# Designing a nanobody against an ACT domain

The target is an ACT domain-containing protein from Bacillaceae, and the sequence may cover just one domain of it.

Target sequence: MEIEILGYDRRGLLNEVLQAVNETKTNISSVSGKSDRNKVATIHMAIFIQNINHLHKVVERIKQIKDIYSVRRFMN

Starting nanobody (VHH): EVQLVESGGGLVQTGGSLRLSCTASGSISSFFFMGWYRQVPGTQYELVAGILSDGNKFYEDSVKGRFTISRDNAKNTLYLQMNSLKPEDTGMYYCAGNDKRTKKESWGQGTQVTVSS

Here is the predicted structure of the unmutated complex.
């Protein structure tokens, strides 16, 4: 499953996202982070989700981070 | 608290190589993630390469095939081997890691890499 996290580009933002995901005991298969001229950071992360409750815990932990604008999932 | 110190930066010509080192003041085994970031003009930081505690490695697309992240547990040191360097790789390179015990991130002071044409 892939999720997209948008936030304000600051030192430590990606590290805090990684910390939050790790604390939910979620396996990460890929991660990338880029920022643009408007200081918007985009993080894409591929994660292994066991069930919908697991996904909700991951998303809620990420949303608690300062400077996160959105968390959304890619669905077909 | 584990402290990180980078070294190995410098001036190199296009096509050259550098090896960055990040030495920790304590065991790196408590880090669930360690990585190299660079500060490029016009942005704050981008992840260049990262390594998880399970050994899984990640690379930014523009450095894949040219850069290799590795670690030496005996020396508590993280490395970045940078080959086929380009002027676009110029920047301040930082080592950072997330300690799973304290839930704190550690950052080094950075090492400058300058690639001349």
């Amino acid at each position: 499953m892939e999720i997209e996290i948008l936030g304000y580009d600051r030192r430590g933002l990606l590290n805090e996202v990684l910390q939050a995901v790790n604390e939910t005991k979620t396996n990460i298969s890929s991660v990338s982070g880029k920022s643009d001229r408007n200081k918007v950071a985009t993080i894409h992360m591929a994660i292994f989700i066991q069930n919908i409750n697991h996904l909700h815990k991951v998303v809620e932990r990420i949303k608690q981070i300062k400077d996160i604008y959105s968390v959304r999932r890619f669905m077909n | 608290e584990v402290q990180l110190v980078e070294s190995g930066g410098g001036l190199v010509q296009t096509g050259g190589s550098l090896r960055l080192s990040c030495t920790a003041s304590g065991s790196i085994s408590s880090f669930f993630f360690m990585g190299w970031y660079r500060q490029v003009p016009g942005t704050q930081y981008e992840l260049v390469a990262g390594i998880l505690s399970d050994g899984n490695k990640f690379y930014e697309d523009s450095v894949k095939g040219r850069f290799t992240i590795s670690r030496d547990n005996a020396k508590n040191t993280l490395y970045l081997q940078m080959n086929s360097l380009k002027p676009e790789d110029t920047g301040m390179y930082y080592c950072a890691g997330n300690d799973k015990r304290t839930k704190k991130e550690s950052w080094g002071q950075g090492t400058q890499v300058t690639v001349s044409s």

The site spans a helix, including target Leu14, Asn15, Leu18, Gln19 and Asn22, the strand from Ser29 to Asp36, and nearby loops. Numbering runs sequentially along each chain and follows no antibody scheme. Every structure and binding change here is a computational prediction, not an experimental observation.

Each round edits the nanobody and compares the result with the working design, the best so far.

## Round 1: E105S

With E105S in CDR3, predicted binding is much stronger. Binder Glu105 hydrogen-bonds to target Asn15 but lies near the negatively charged Glu16, so a neutral serine probably relieves repulsion. Ser105 packs against Asn15, binder Asn98 gains a hydrogen bond to that residue, and Trp107 also reaches it. Binder Asn56 now bonds to the target's Ser29 backbone. The edit is kept.

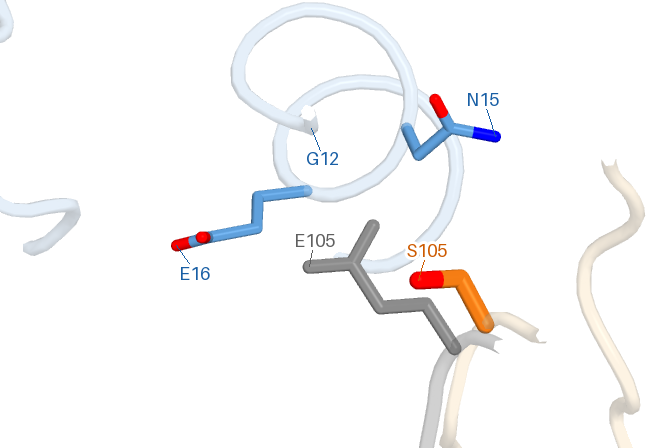
E105S beside target Gly12, Asn15 and Glu16, with the old side chain gray, the new one orange and target residues blue. Each close-up shows one of several predicted models, with close polar atoms joined by dashes; the text goes by what most predictions agree on, which may be fewer bonds.

## Round 2: F32L/L52N

The pair F32L/L52N ranks far worse. In the working design, Phe32 of CDR1 rests on target Leu18, Gln19 and Asn22, and Leu52 of CDR2 on Ile28. The variant has no reliable placement on the target. Both edits reduce hydrophobic surface, but this round cannot separate their effects.

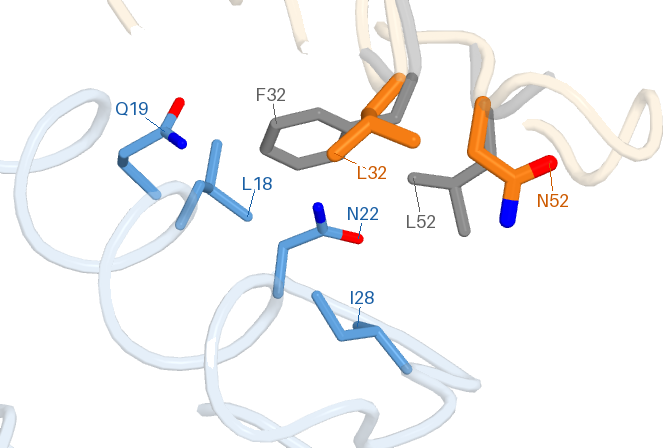
F32L/L52N overlaid on the earlier pose, with target Leu18, Gln19, Asn22 and Ile28.

## Round 3: K57T/N98L

K57T/N98L comes out behind in the prediction. Binder position 57, in CDR2, makes no lasting contact either way. In CDR3, Leu98 touches target Asn15, Leu18 and Gln19 but cannot form Asn98's hydrogen bonds to the Asn15 side chain and backbone. That loss may outweigh a new salt bridge from binder Lys103 to target Glu23, though neither edit is tested alone.

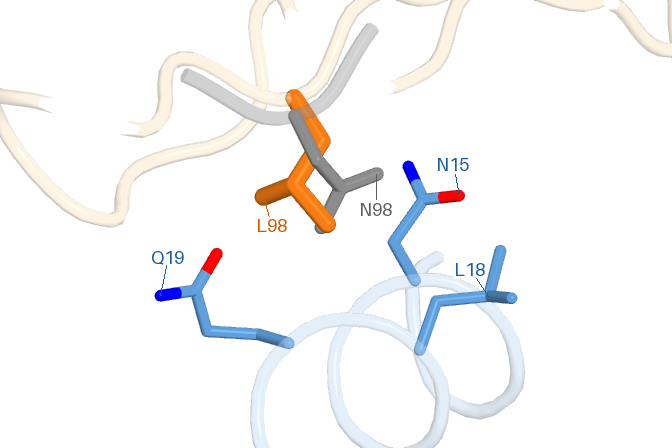
N98L with target Asn15, Leu18 and Gln19.

## Round 4: L52F

L52F leaves predicted binding about the same. The larger ring keeps the contact with target Ile28 and extends to Val31, which binder Phe33 now touches too. The extra packing brings no clear benefit, and the working design retains leucine.

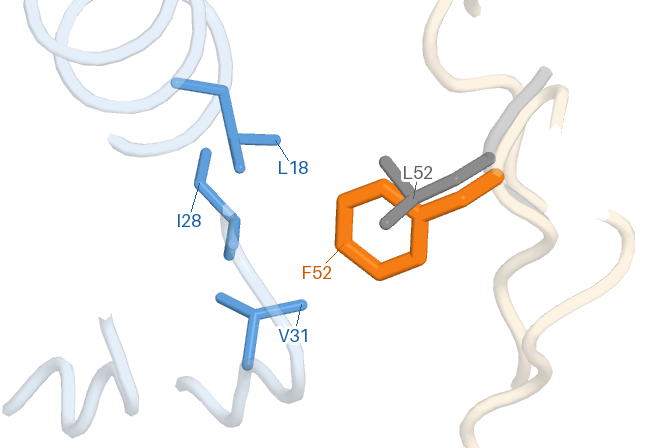
L52F with target Leu18, Ile28 and Val31.

## Round 5: F32R

F32R is predicted to weaken binding sharply. A flexible, charged chain replaces the ring lying on target Leu18, Gln19 and Asn22, and no dependable pose emerges. Arginine is plausibly a poor substitute for a flat nonpolar face against this helix.

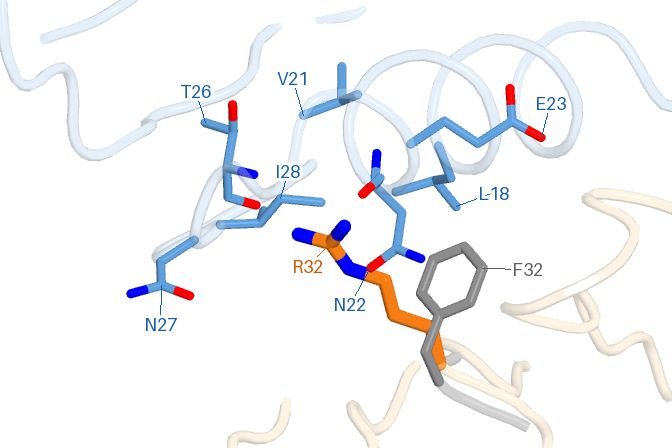
F32R overlaid on the earlier pose, with target residues including Leu18, Asn22, Glu23 and Ile28.

## Round 6: S105G

After S105G, the modelled interaction gets weaker. Glycine only grazes target Asn15, binder Trp107 stops packing there, and Asn56 loses its bond to the Ser29 backbone. New hydrogen bonds elsewhere do not compensate. Serine thus seems to supply useful contact as well as removing a charge.

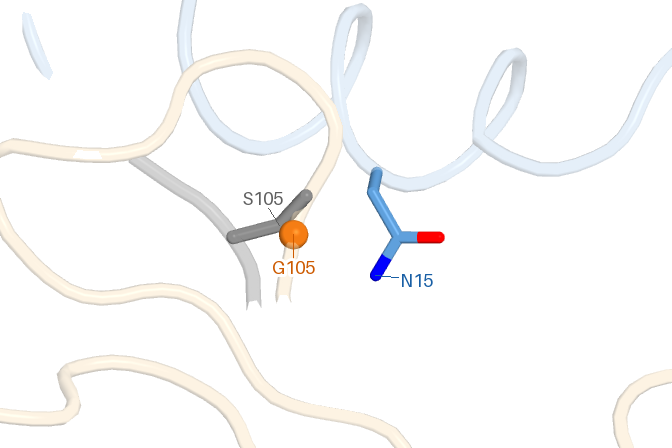
S105G beside target Asn15.

## Round 7: N98Q/S105I

N98Q/S105I falls far behind in the prediction. Both binder positions meet target Asn15 in the working design, while the variant's position is uncertain. A longer amide and a branched hydrophobic group may crowd this polar spot, but either edit could be responsible.

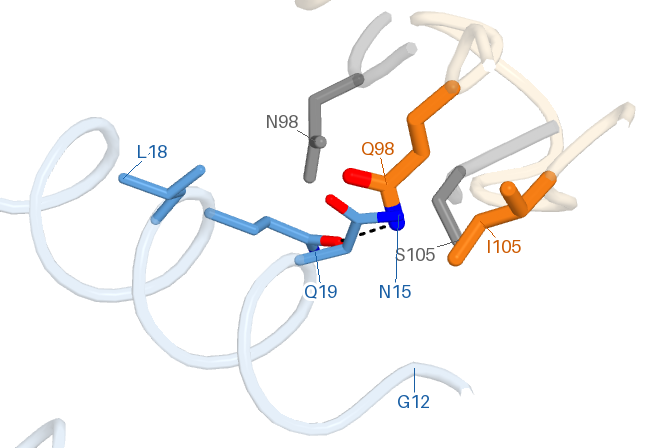
N98Q/S105I with target Gly12, Asn15, Leu18 and Gln19.

## Round 8: F32T/K103Y

Predicted binding is far weaker with F32T/K103Y, and the complex cannot be modelled with confidence. Binder Lys103 only brushes target Gln19 and Glu23, whereas Phe32 packs against the helix. Losing the ring is the likelier cause, although the pairing leaves this open.

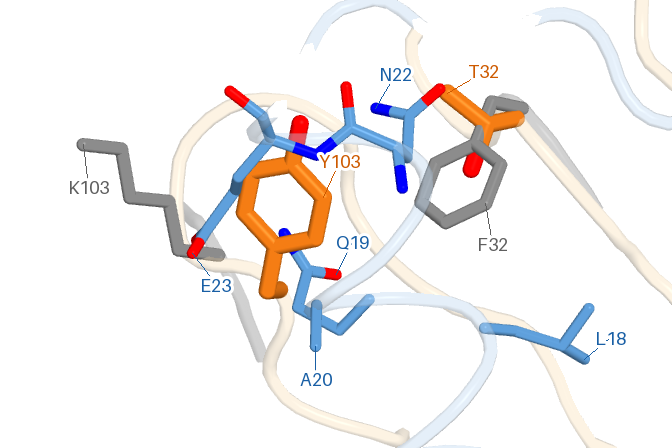
F32T/K103Y overlaid on the earlier pose, with target Leu18, Gln19, Asn22 and Glu23.

## Round 9: N98F/K103N

The CDR3 pair N98F/K103N ranks much worse, again without a trustworthy pose. Phenylalanine is bulky and cannot reproduce Asn98's hydrogen bonds to target Asn15. This fits round 3, but the loss of Lys103's charge near target Glu23 may also contribute.

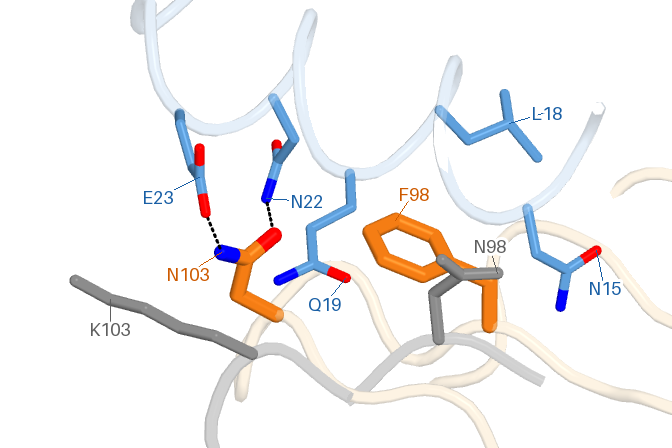
N98F/K103N with target Asn15, Leu18, Gln19, Asn22 and Glu23.

## Round 10: F58R/D99S

F58R/D99S makes the modelled interaction much weaker. Before the edits, Phe58 of CDR2 lies along target Ser29, Ser30 and Val31, and Asp99 of CDR3 hardly reaches Gln19. Afterwards the binder has no settled placement, so contacts cannot show which edit does the harm.

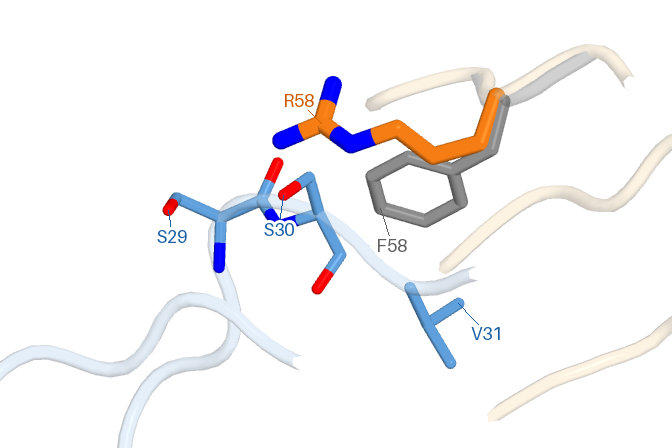
F58R overlaid on the earlier pose, with target Ser29, Ser30 and Val31.

## Round 11: F32Y

F32Y comes out far behind in the prediction. Tyrosine adds only a hydroxyl to the ring that meets target Leu18, Gln19 and Asn22, yet the pose becomes unreliable. Aromatic character alone appears insufficient, perhaps because the hydroxyl lacks room or a partner.

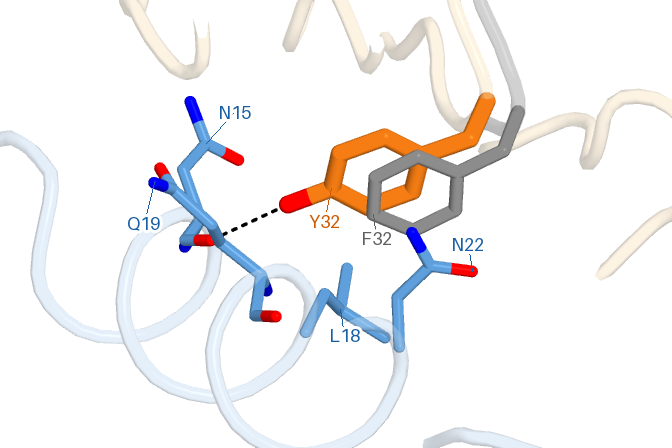
F32Y with target Asn15, Leu18, Gln19 and Asn22.

## Round 12: F58N

F58N is predicted to strengthen binding. Asparagine touches only target Ser30, where phenylalanine also covers Ser29 and Val31. Meanwhile binder Phe33 reaches Val31, Tyr45 gains a backbone hydrogen bond to target Asp9, and Gln44 shifts from Asp9 to Asp36. A compact polar group may suit this serine-rich strand and let the surrounding interface settle. Asn58 joins Ser105 in the working design.

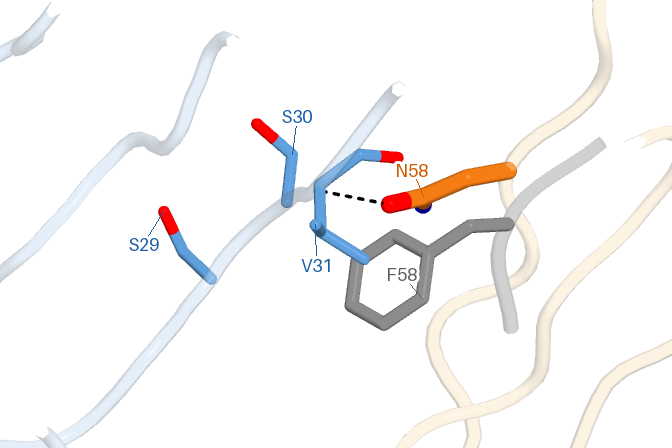
F58N with target Ser29, Ser30 and Val31.

## Round 13: S53I/N58F

S53I/N58F ranks worse. Neither serine nor isoleucine at CDR2 position 53 holds a contact with the target. The restored Phe58 again covers Ser29 to Val31, while the Phe33–Val31 packing and Tyr45–Asp9 bond disappear. This mirrors round 12 and points to the reversal at 58, without excluding an effect of Ile53.

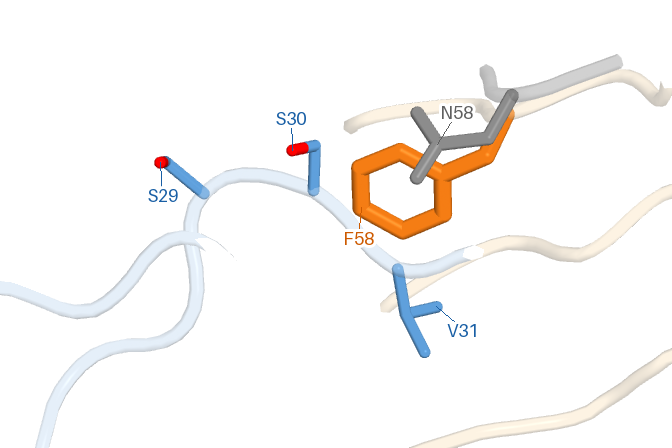
N58F with target Ser29, Ser30 and Val31.

## Round 14: F32S

With F32S, the modelled interaction gets far weaker and no convincing pose remains. Serine is presumably too small and polar to replace the ring's packing on target Leu18, Gln19 and Asn22.

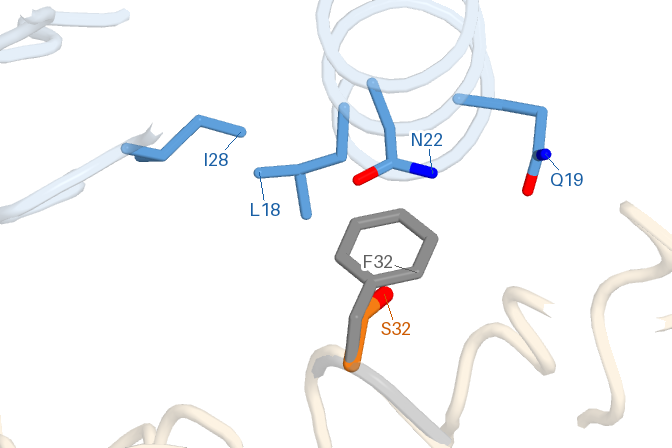
F32S overlaid on the earlier pose, with target Leu18, Gln19, Asn22 and Ile28.

## Round 15: L52N

L52N is predicted to weaken binding. Binder Leu52 packs against target Ile28 and Ser29, but asparagine scarcely reaches Ile28, and the Tyr45–Asp9 bond is lost. Since leucine and phenylalanine perform alike in round 4, this position seems to need hydrophobic bulk.

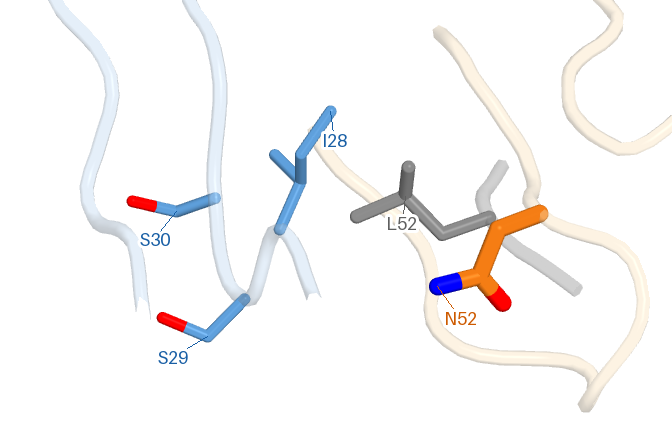
L52N with target Ile28, Ser29 and Ser30.

## Round 16: F32L

F32L ranks far worse, leaving the binder's placement unresolved. Leucine is hydrophobic, but apparently cannot match the flat ring against target Leu18, Gln19 and Asn22. This edit alone could therefore account for the outcome of round 2.

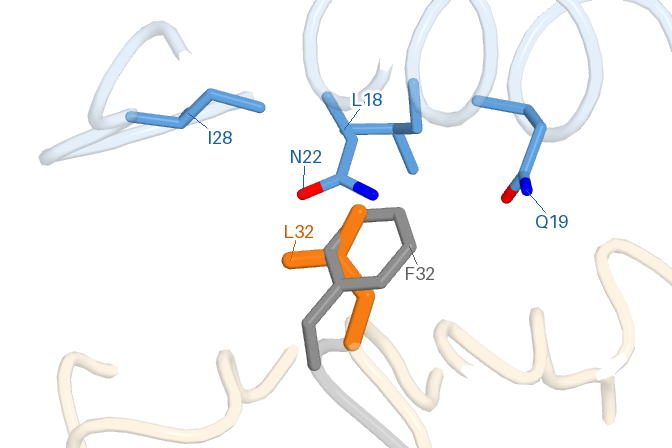
F32L with target Leu18, Gln19, Asn22 and Ile28.

## Round 17: L52F/A96S

L52F/A96S comes out ahead in the prediction. Phe52 keeps target Ile28 and trades Ser29 for Val31. In CDR3, Ala96 is at the margin of contact with target Asn15, whereas Ser96 hydrogen-bonds to it. Binder Tyr37 loses its own bond to Asn15, and Tyr45 its bond to Asp9. L52F alone makes little difference in round 4, which suggests a role for Ser96, but that comparison predates Asn58, so the credit stays with the pair. Both edits are kept.

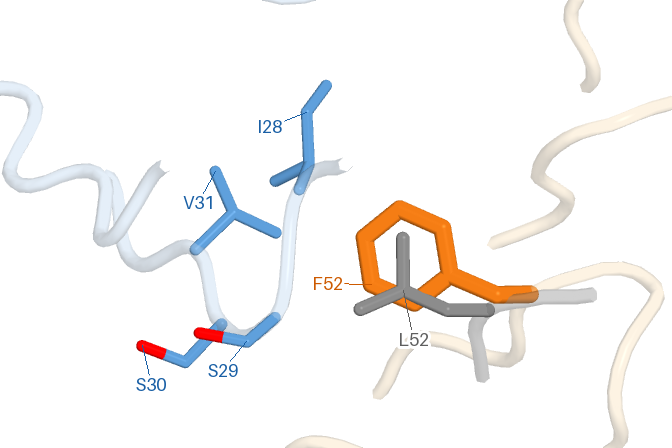
L52F with target Ile28, Ser29, Ser30 and Val31.

## The final design

The best design overall carries L52F/F58N/A96S/E105S, and its predicted binding is much stronger than that of the start, with a confidently modelled interface.

Final sequence: EVQLVESGGGLVQTGGSLRLSCTASGSISSFFFMGWYRQVPGTQYELVAGIFSDGNKNYEDSVKGRFTISRDNAKNTLYLQMNSLKPEDTGMYYCSGNDKRTKKSSWGQGTQVTVSS

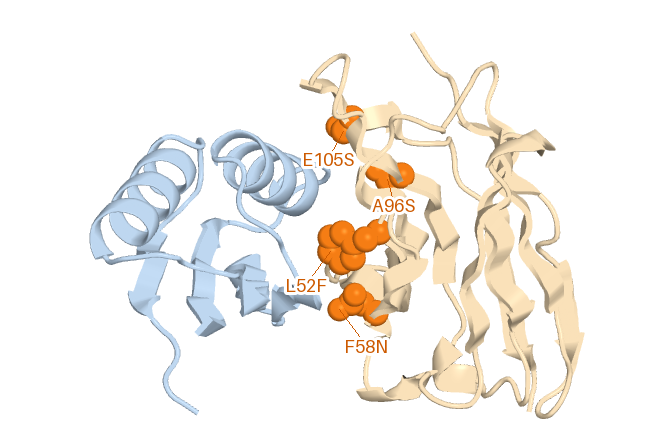
The final complex, with the target pale blue, the binder pale orange and side chains that differ from the start as orange spheres.

## What this target wants

The predictions favor phenylalanine at binder position 32, against target Leu18, Gln19 and Asn22. Every replacement tried ranks far worse, even tyrosine and leucine.

Around target Asn15, they favor small, neutral polar side chains: Ser96 and Asn98 for hydrogen bonds, and Ser105 for close packing. Avoid glutamate at 105, near target Glu16, and glycine there too. Larger residues at 98 also fare poorly, though only paired edits test them.

Toward the strand, the predictions favor leucine or phenylalanine over asparagine at 52, facing target Ile28. At 58 the preference reverses: asparagine beats phenylalanine and, in the final model, hydrogen-bonds to the Val31 backbone.

Untested binder residues complete the modelled interface. Phe33 covers target Leu18 and Val31, framework Tyr37 and Leu47 meet Leu14, and Tyr45 and Trp107 meet Arg11. Overall, the predictions favor matching each side chain's size and polarity to its patch of the target over simply adding contact.